# Designing a minibinder against the greasy face of a COQ10 START domain

The chemical problem here was a site that is mostly oil with a few polar landmarks. The target was the START domain-containing protein COQ10, a coenzyme Q-binding protein, from Agaricaceae. Its site offered aromatic and aliphatic side chains from several segments: W2, F4 and L6 near the start of the chain, then W63, V98 and F99, and finally a run from L128 to Y134. R8, N70, Q95 and N137 interrupted that surface with charge or polarity. A binder had to cover the greasy part closely without leaving the polar groups poorly matched.

Every structure and every binding outcome below was computed from modeled complexes of target and binder; none was measured.

Target sequence: MWPFLLDRTVTINKRMRGTASQVTEILYDVHEWCRLHPFVNKVEQDPDVPHRYKITDRLSGPWHLWEYDNSIHAVFTRQEDERGQGVNVSVTLPQTTVFPKLENQLRVKETETPGIVEVSEVVEMRALFLLLPYIVNKLTSSHRLILDRLAEKIEGANERDADAAE

The starting binder was an 82-residue minibinder. Its three strands and second helix supplied most of the modeled contacts, and its D45 formed a salt bridge with the target's R8. It was the first incumbent.

Starting binder sequence: MKKIELTEEQKAAILKAPENGLFSPMGVKATYDPKTDIVTARLYDMEDIDDPDAEPYDVVEMSAEDFLKLFAIAMENLNGPY

## 1. A41->E/V60->L

The A41->E/V60->L mutant was predicted to bind the target far worse, so the starting design stayed the incumbent. A41, on the binder's second strand, had packed against the target's F129. V60, on the third strand, had touched F4, L6 and F129. With both replacements the model no longer placed the binder with confidence, so no new contacts can be read. A likely factor is size: both side chains grew where the originals were already in contact. The pair does not show which mattered more.

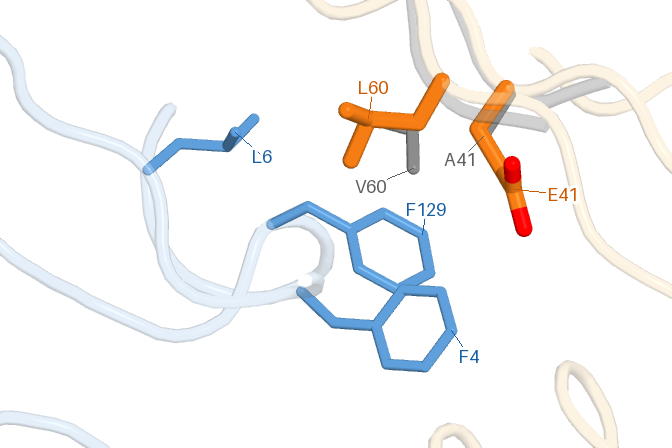
Close-up of A41->E and V60->L, laid onto the earlier design's pose, with old side chains in gray, new ones in orange and the target's F4, L6 and F129 in blue. Here and below, any dashes link polar atoms that lie close in one sampled model; some don't hold up in repeat predictions, and the text doesn't count them.

## 2. M1->A/L78->Q

Per the model, binding after M1->A/L78->Q moved neither up nor down relative to the incumbent, which was kept. M1, in the binder's leading loop, had only grazed the target's Q95, and A1 lost even that. L78, on the second helix, had packed on Y134; Q78 lay against W63 instead. Elsewhere, the binder's M26 exchanged L130 for Y134. The long, polar glutamine probably still had enough reach to cover an aromatic neighbor, which would fit a level result.

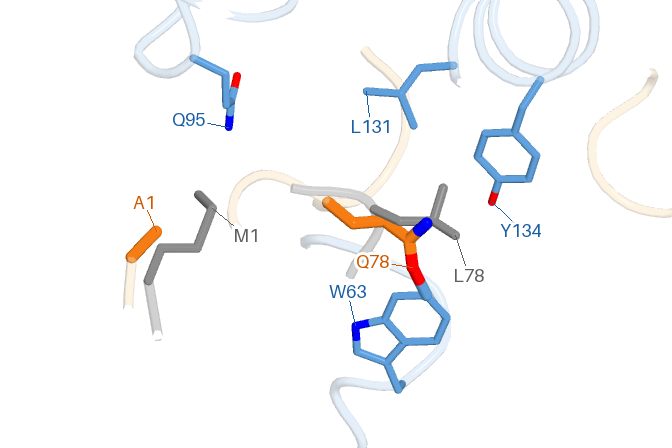
Close-up of M1->A and L78->Q with the target's W63, Q95, L131 and Y134.

## 3. F71->M/I73->L

Were the binder to take on F71->M/I73->L, the expected result would be no real change in binding; the incumbent stood. Both positions are on the second helix. M71 kept the contact F71 had made with the target's L130. I73 had made only slight contact with W2 and V98, whereas L73 packed on both and on T97. Against that gain, the binder's M26 let go of L130 and L78 let go of Y134. The gains and losses may have offset each other.

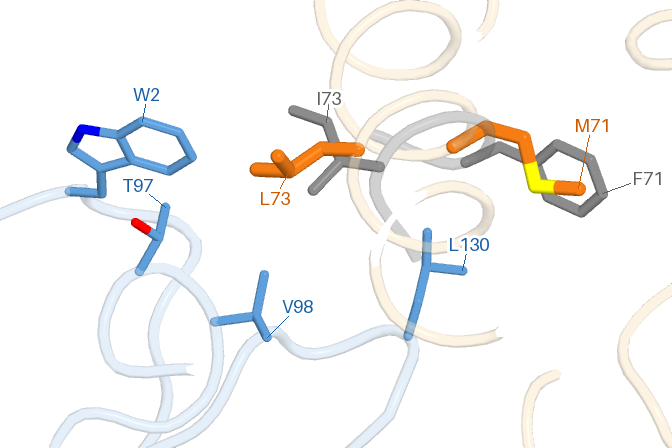
Close-up of F71->M and I73->L with the target's W2, T97, V98 and L130.

## 4. V60->M/F67->V

The V60->M/F67->V mutant was predicted to bind the target far worse, and the incumbent did not change. V60 sat on the third strand against the target's F4, L6 and F129; F67, on the second helix, covered F129 and L130. One replacement lengthened a side chain and the other cut away an aromatic ring. No trustworthy pose came out. The inference is that both altered the fit around F129, which the two original residues shared, but their separate effects are unknown.

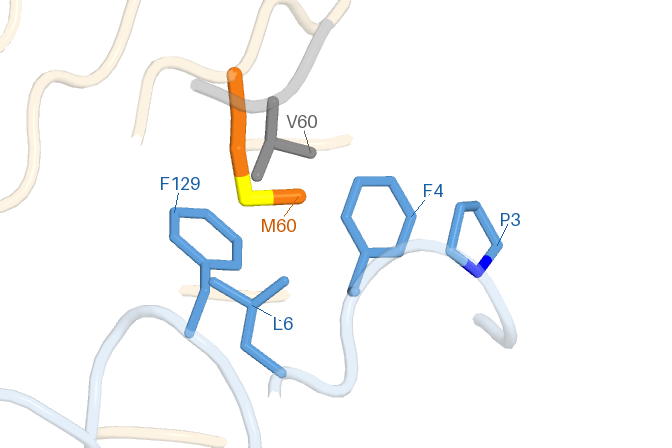
Close-up of V60->M with the target's P3, F4, L6 and F129.

## 5. M62->K/N77->L

Per the model, binding after M62->K/N77->L, relative to the incumbent, stayed level, and neither replacement was carried forward. M62, on the third strand, had packed on the target's F4 and F129. K62 kept F129, lost F4, and used its side chain to hydrogen-bond to the backbone of P3. On the second helix, N77 had touched V98; L77 held V98 and added Q95. The binder's V28 and F71 both lost L130. Lysine's long carbon chain plausibly let it stay against F129 despite its charge.

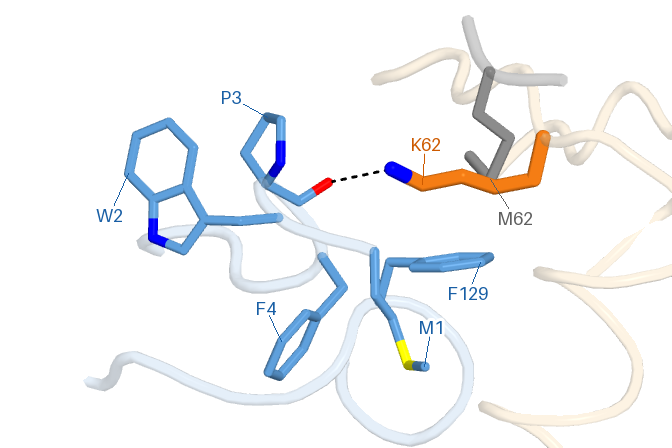
Close-up of M62->K with the target's M1, W2, P3, F4 and F129.

## 6. A41->M/Y57->M

Were the binder to take on A41->M/Y57->M, the predicted result would be a large loss of binding, so the incumbent remained. A41 had packed on the target's F129 from the second strand, and Y57 had covered R8 from the third. The mutant gave no dependable interface to inspect. Methionine is much larger than alanine and lacks tyrosine's aromatic ring, so crowding at 41, a poorer partner for positively charged R8 at 57, or both could be responsible.

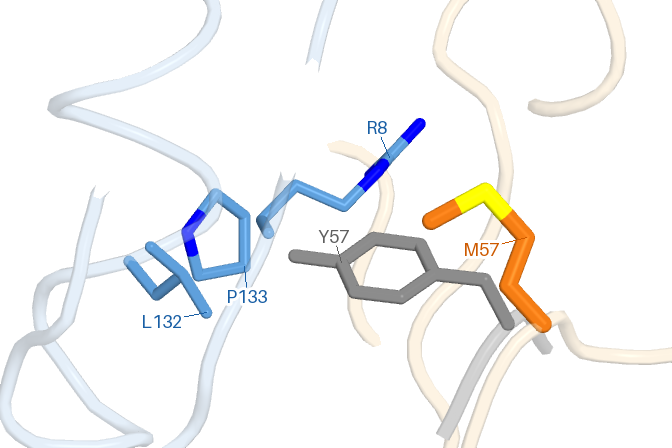
Close-up of Y57->M, laid onto the earlier design's pose, with the target's R8, L132 and P133.

## 7. M46->W/V60->L

The M46->W/V60->L mutant was predicted to bind the target worse, and the incumbent was retained. In a binder loop, M46 had packed on the target's N137, and W46 did the same. On the third strand, V60 had touched F4, L6 and F129, while L60 kept only the last two. The extra bulk of leucine may have disturbed a close fit, though tryptophan arrived with it and could have contributed.

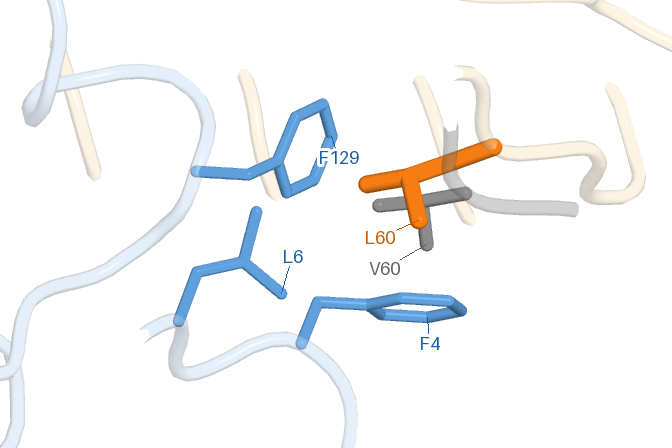
Close-up of V60->L with the target's F4, L6 and F129.

## 8. A41->Q/L70->K

Per the model, binding after A41->Q/L70->K, relative to the incumbent, moved sharply downward, and the incumbent held. A41 had packed on the target's F129. L70, on the second helix, had covered W2, F4 and F129 together. Neither new residue had a reliably modeled position. Lysine would bring a positive charge into that greasy cluster, a probable penalty, while glutamine enlarged position 41 at the same time.

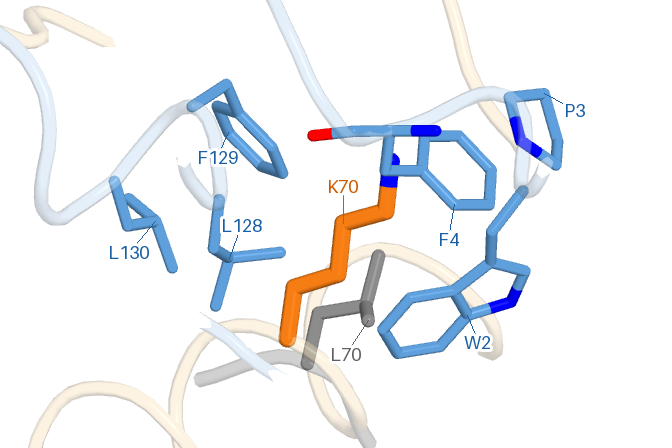
Close-up of L70->K, laid onto the earlier design's pose, with the target's W2, P3, F4, L128, F129 and L130.

## 9. P25->G/L43->G

Were the binder to take on P25->G/L43->G, the predicted result would be a severe loss of binding; the incumbent was unchanged. P25, in a loop, had made only marginal contact with the target's Y134. L43, on the second strand, had packed on F129 and P133. The pose became unreliable. Glycine has no side chain to fill the space leucine occupied, the more obvious loss, although the proline replacement cannot be excluded as a contributor.

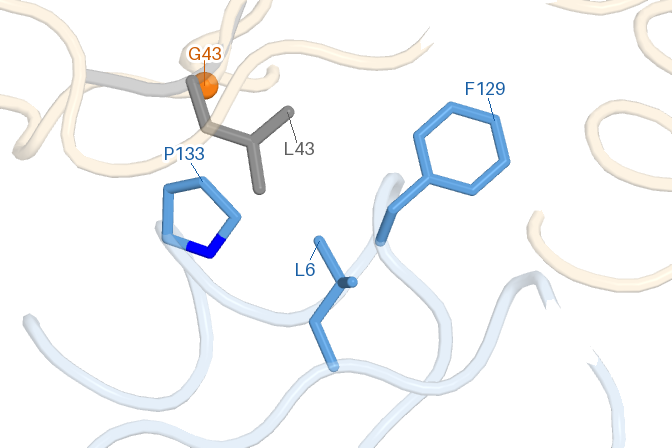
Close-up of L43->G, laid onto the earlier design's pose, with the target's L6, F129 and P133.

## 10. M46->E/Y57->L

The M46->E/Y57->L mutant was predicted to bind the target far worse, leaving the incumbent in place. M46 had rested on the target's N137 from its loop, and Y57 had packed on R8 from the third strand. No confident arrangement replaced those contacts. Leucine, like the methionine tried earlier at 57, has no aromatic ring to set against R8, which may explain part of the loss. Glutamate also put a negative charge at 46, so the blame remains shared.

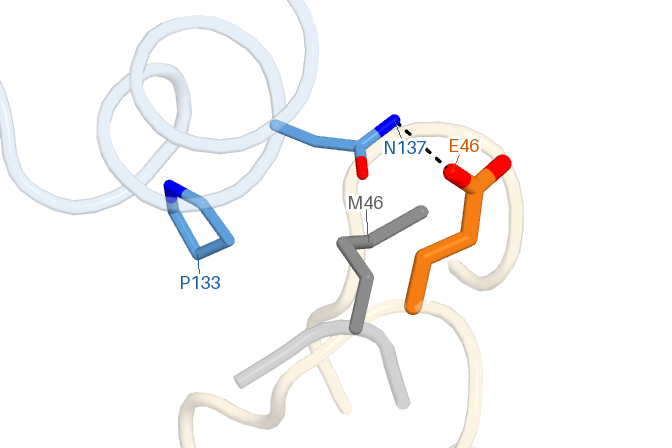
Close-up of M46->E with the target's P133 and N137.

## 11. M46->Y/D58->M

Per the model, binding after M46->Y/D58->M, relative to the incumbent, moved downward, and the incumbent was kept. Y46 added the target's P133 and Y134 to the N137 contact M46 had made. On the third strand, M58 stayed on L6, as D58 had. The neighboring Y57 gained a hydrogen bond to R8, but the binder's F67 lost F129 and F71 lost L130. The new local contacts do not explain the decline; the lost aromatic packing on the second helix might.

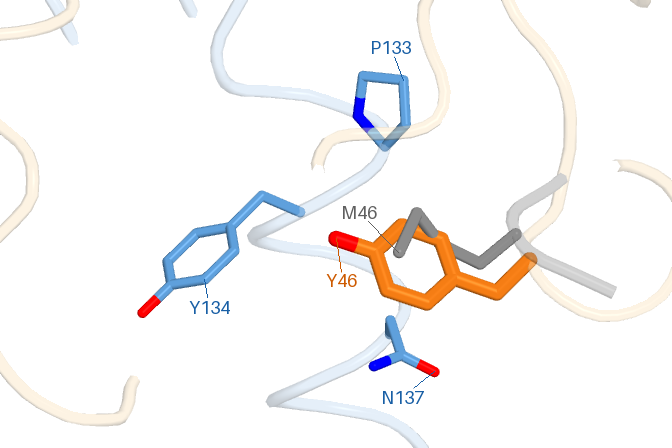
Close-up of M46->Y with the target's P133, Y134 and N137.

## 12. M26->L/Y82->L

Were the binder to take on M26->L/Y82->L, the predicted result would be an improvement in binding, and this mutant became the new incumbent. M26, in a loop, had packed on the target's L130. L26 kept that contact, added Y134, and formed a backbone-to-backbone hydrogen bond with Y134. At the binder's end, Y82 had scarcely met Q95, and L82 had no steady contact. F67 lost L130. Leucine's compact greasy side chain may suit position 26, but the gain belongs to the pair.

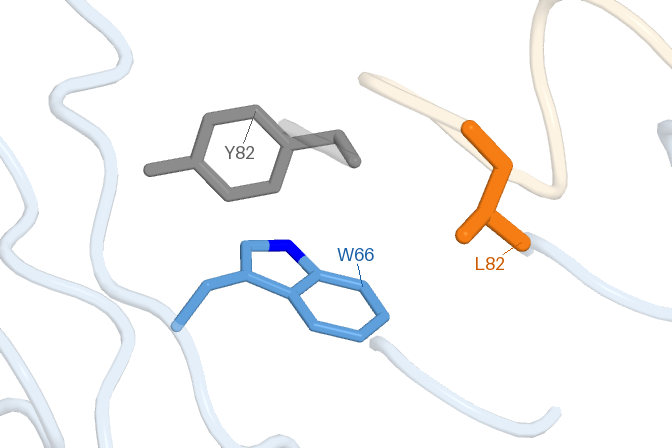
Close-up of Y82->L, with the old binder laid onto the new pose, and the target's W66.

## 13. D58->R/L82->F

The D58->R/L82->F mutant was predicted to bind the target about as well, so the incumbent with L26 and L82 carried on. On the third strand, both D58 and R58 packed on the target's L6. At the chain end, neither L82 nor F82 held a steady contact. Reversing the charge at 58 preserved the one contact seen there, perhaps because arginine's carbon chain can lie against leucine.

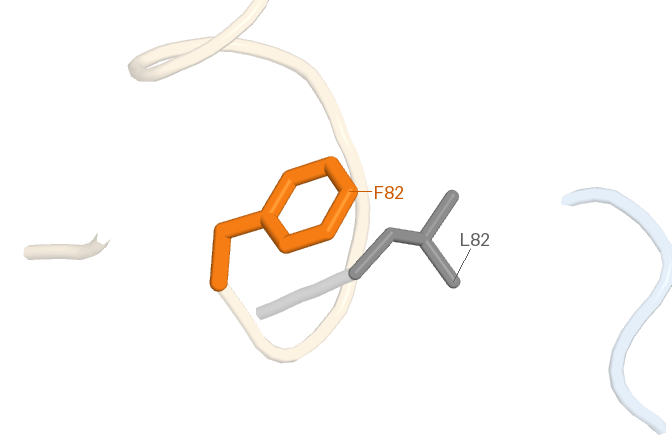
Close-up of L82->F, with the old binder laid onto the new pose; no target residue is near enough to be drawn.

## 14. M1->G/D66->T

Per the model, binding after M1->G/D66->T, relative to the incumbent, moved upward, and both replacements were carried forward. Residue 1 had no steady target contact before or after. D66, at the second helix, had none either, but T66 packed on the target's F4. Exchanging a charged side chain for a neutral one with a methyl group plausibly suited that aromatic neighbor. The contacts point to position 66, without proving that M1->G did nothing.

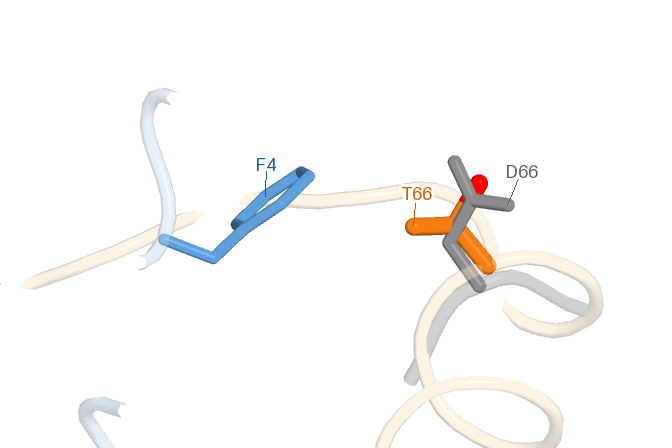
Close-up of D66->T with the target's F4.

## 15. F23->E/D58->Y

Were the binder to take on F23->E/D58->Y, the predicted result would be a large loss of binding, so the incumbent from the previous trial stayed. F23, in a loop, had packed on the target's L130; E23 held nothing steadily. Y58 remained on L6, as D58 had. L78 gained Y134, but L26 lost L130, L43 lost L132 and V60 lost F4. Putting a negative charge in place of a greasy ring beside L130 is a reasonable suspect, though tyrosine at 58 was not tested apart from it.

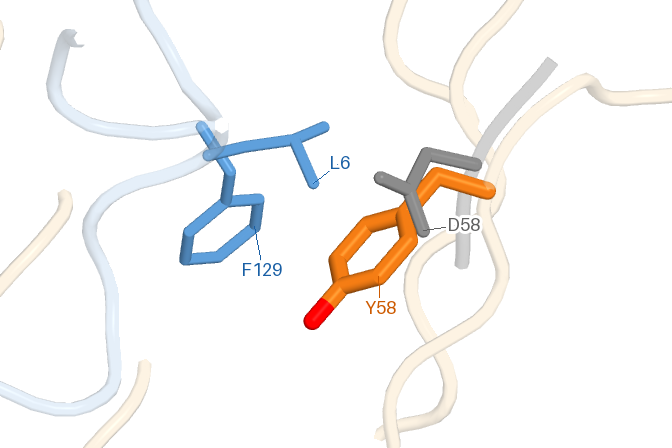
Close-up of D58->Y with the target's L6 and F129.

## 16. F71->Y/I73->L

The F71->Y/I73->L mutant was predicted to bind the target better, and it became the incumbent. Y71 only brushed the target's L130, where F71 had packed. L73 packed on W2 and V98, which I73 had merely skimmed along with T97. The firmer greasy contact at 73 may have helped. However, the same replacement had given a level result beside M71 in the starting background, so the gain cannot be assigned to it alone.

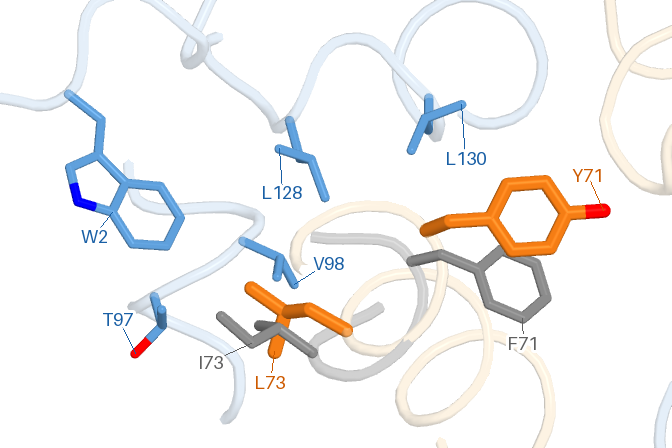
Close-up of F71->Y and I73->L with the target's W2, T97, V98, L128 and L130.

## The final design

This last incumbent was the best design overall, with a large predicted improvement over the start. It carried M1->G, M26->L, D66->T, F71->Y, I73->L and Y82->L.

Final binder sequence: GKKIELTEEQKAAILKAPENGLFSPLGVKATYDPKTDIVTARLYDMEDIDDPDAEPYDVVEMSAETFLKLYALAMENLNGPL

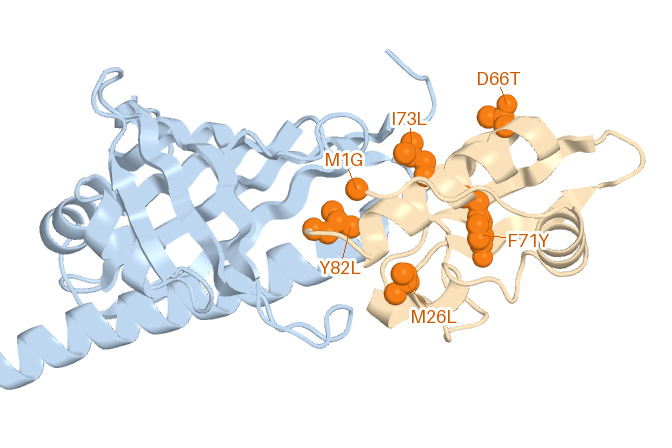
The whole final complex, with the target in pale blue, the binder in pale orange and the side chains that differ from the start as orange spheres.

## What this target wants from a binder

The predictions favor a close, greasy cover over the target's F4, F129 and L130. Binder positions 43, 67 and 70 should stay hydrophobic and substantial, and 23 aromatic; shrinking or charging them coincided with large predicted losses, always alongside a second replacement. Positions 41 and 60 favor the original small alanine and compact valine: every larger residue tried there accompanied a loss.

Position 57 favors tyrosine over R8, and D45 should keep its salt bridge to the same arginine. Methionine remains the safest choice at 46, since tryptophan, tyrosine and glutamate all came with losses. Leucine at 26 and 73 and threonine at 66 are worth keeping, although each gain was shared with a partner. Positions 58, 62, 77 and 78 look more forgiving, but 58 tolerated arginine only in one pairing and appeared in two losing ones.

What to avoid is charge facing the greasy center, bulk where the fit is already close, and trust in contact gains alone: a residue can touch more of the target while the predicted binding falls.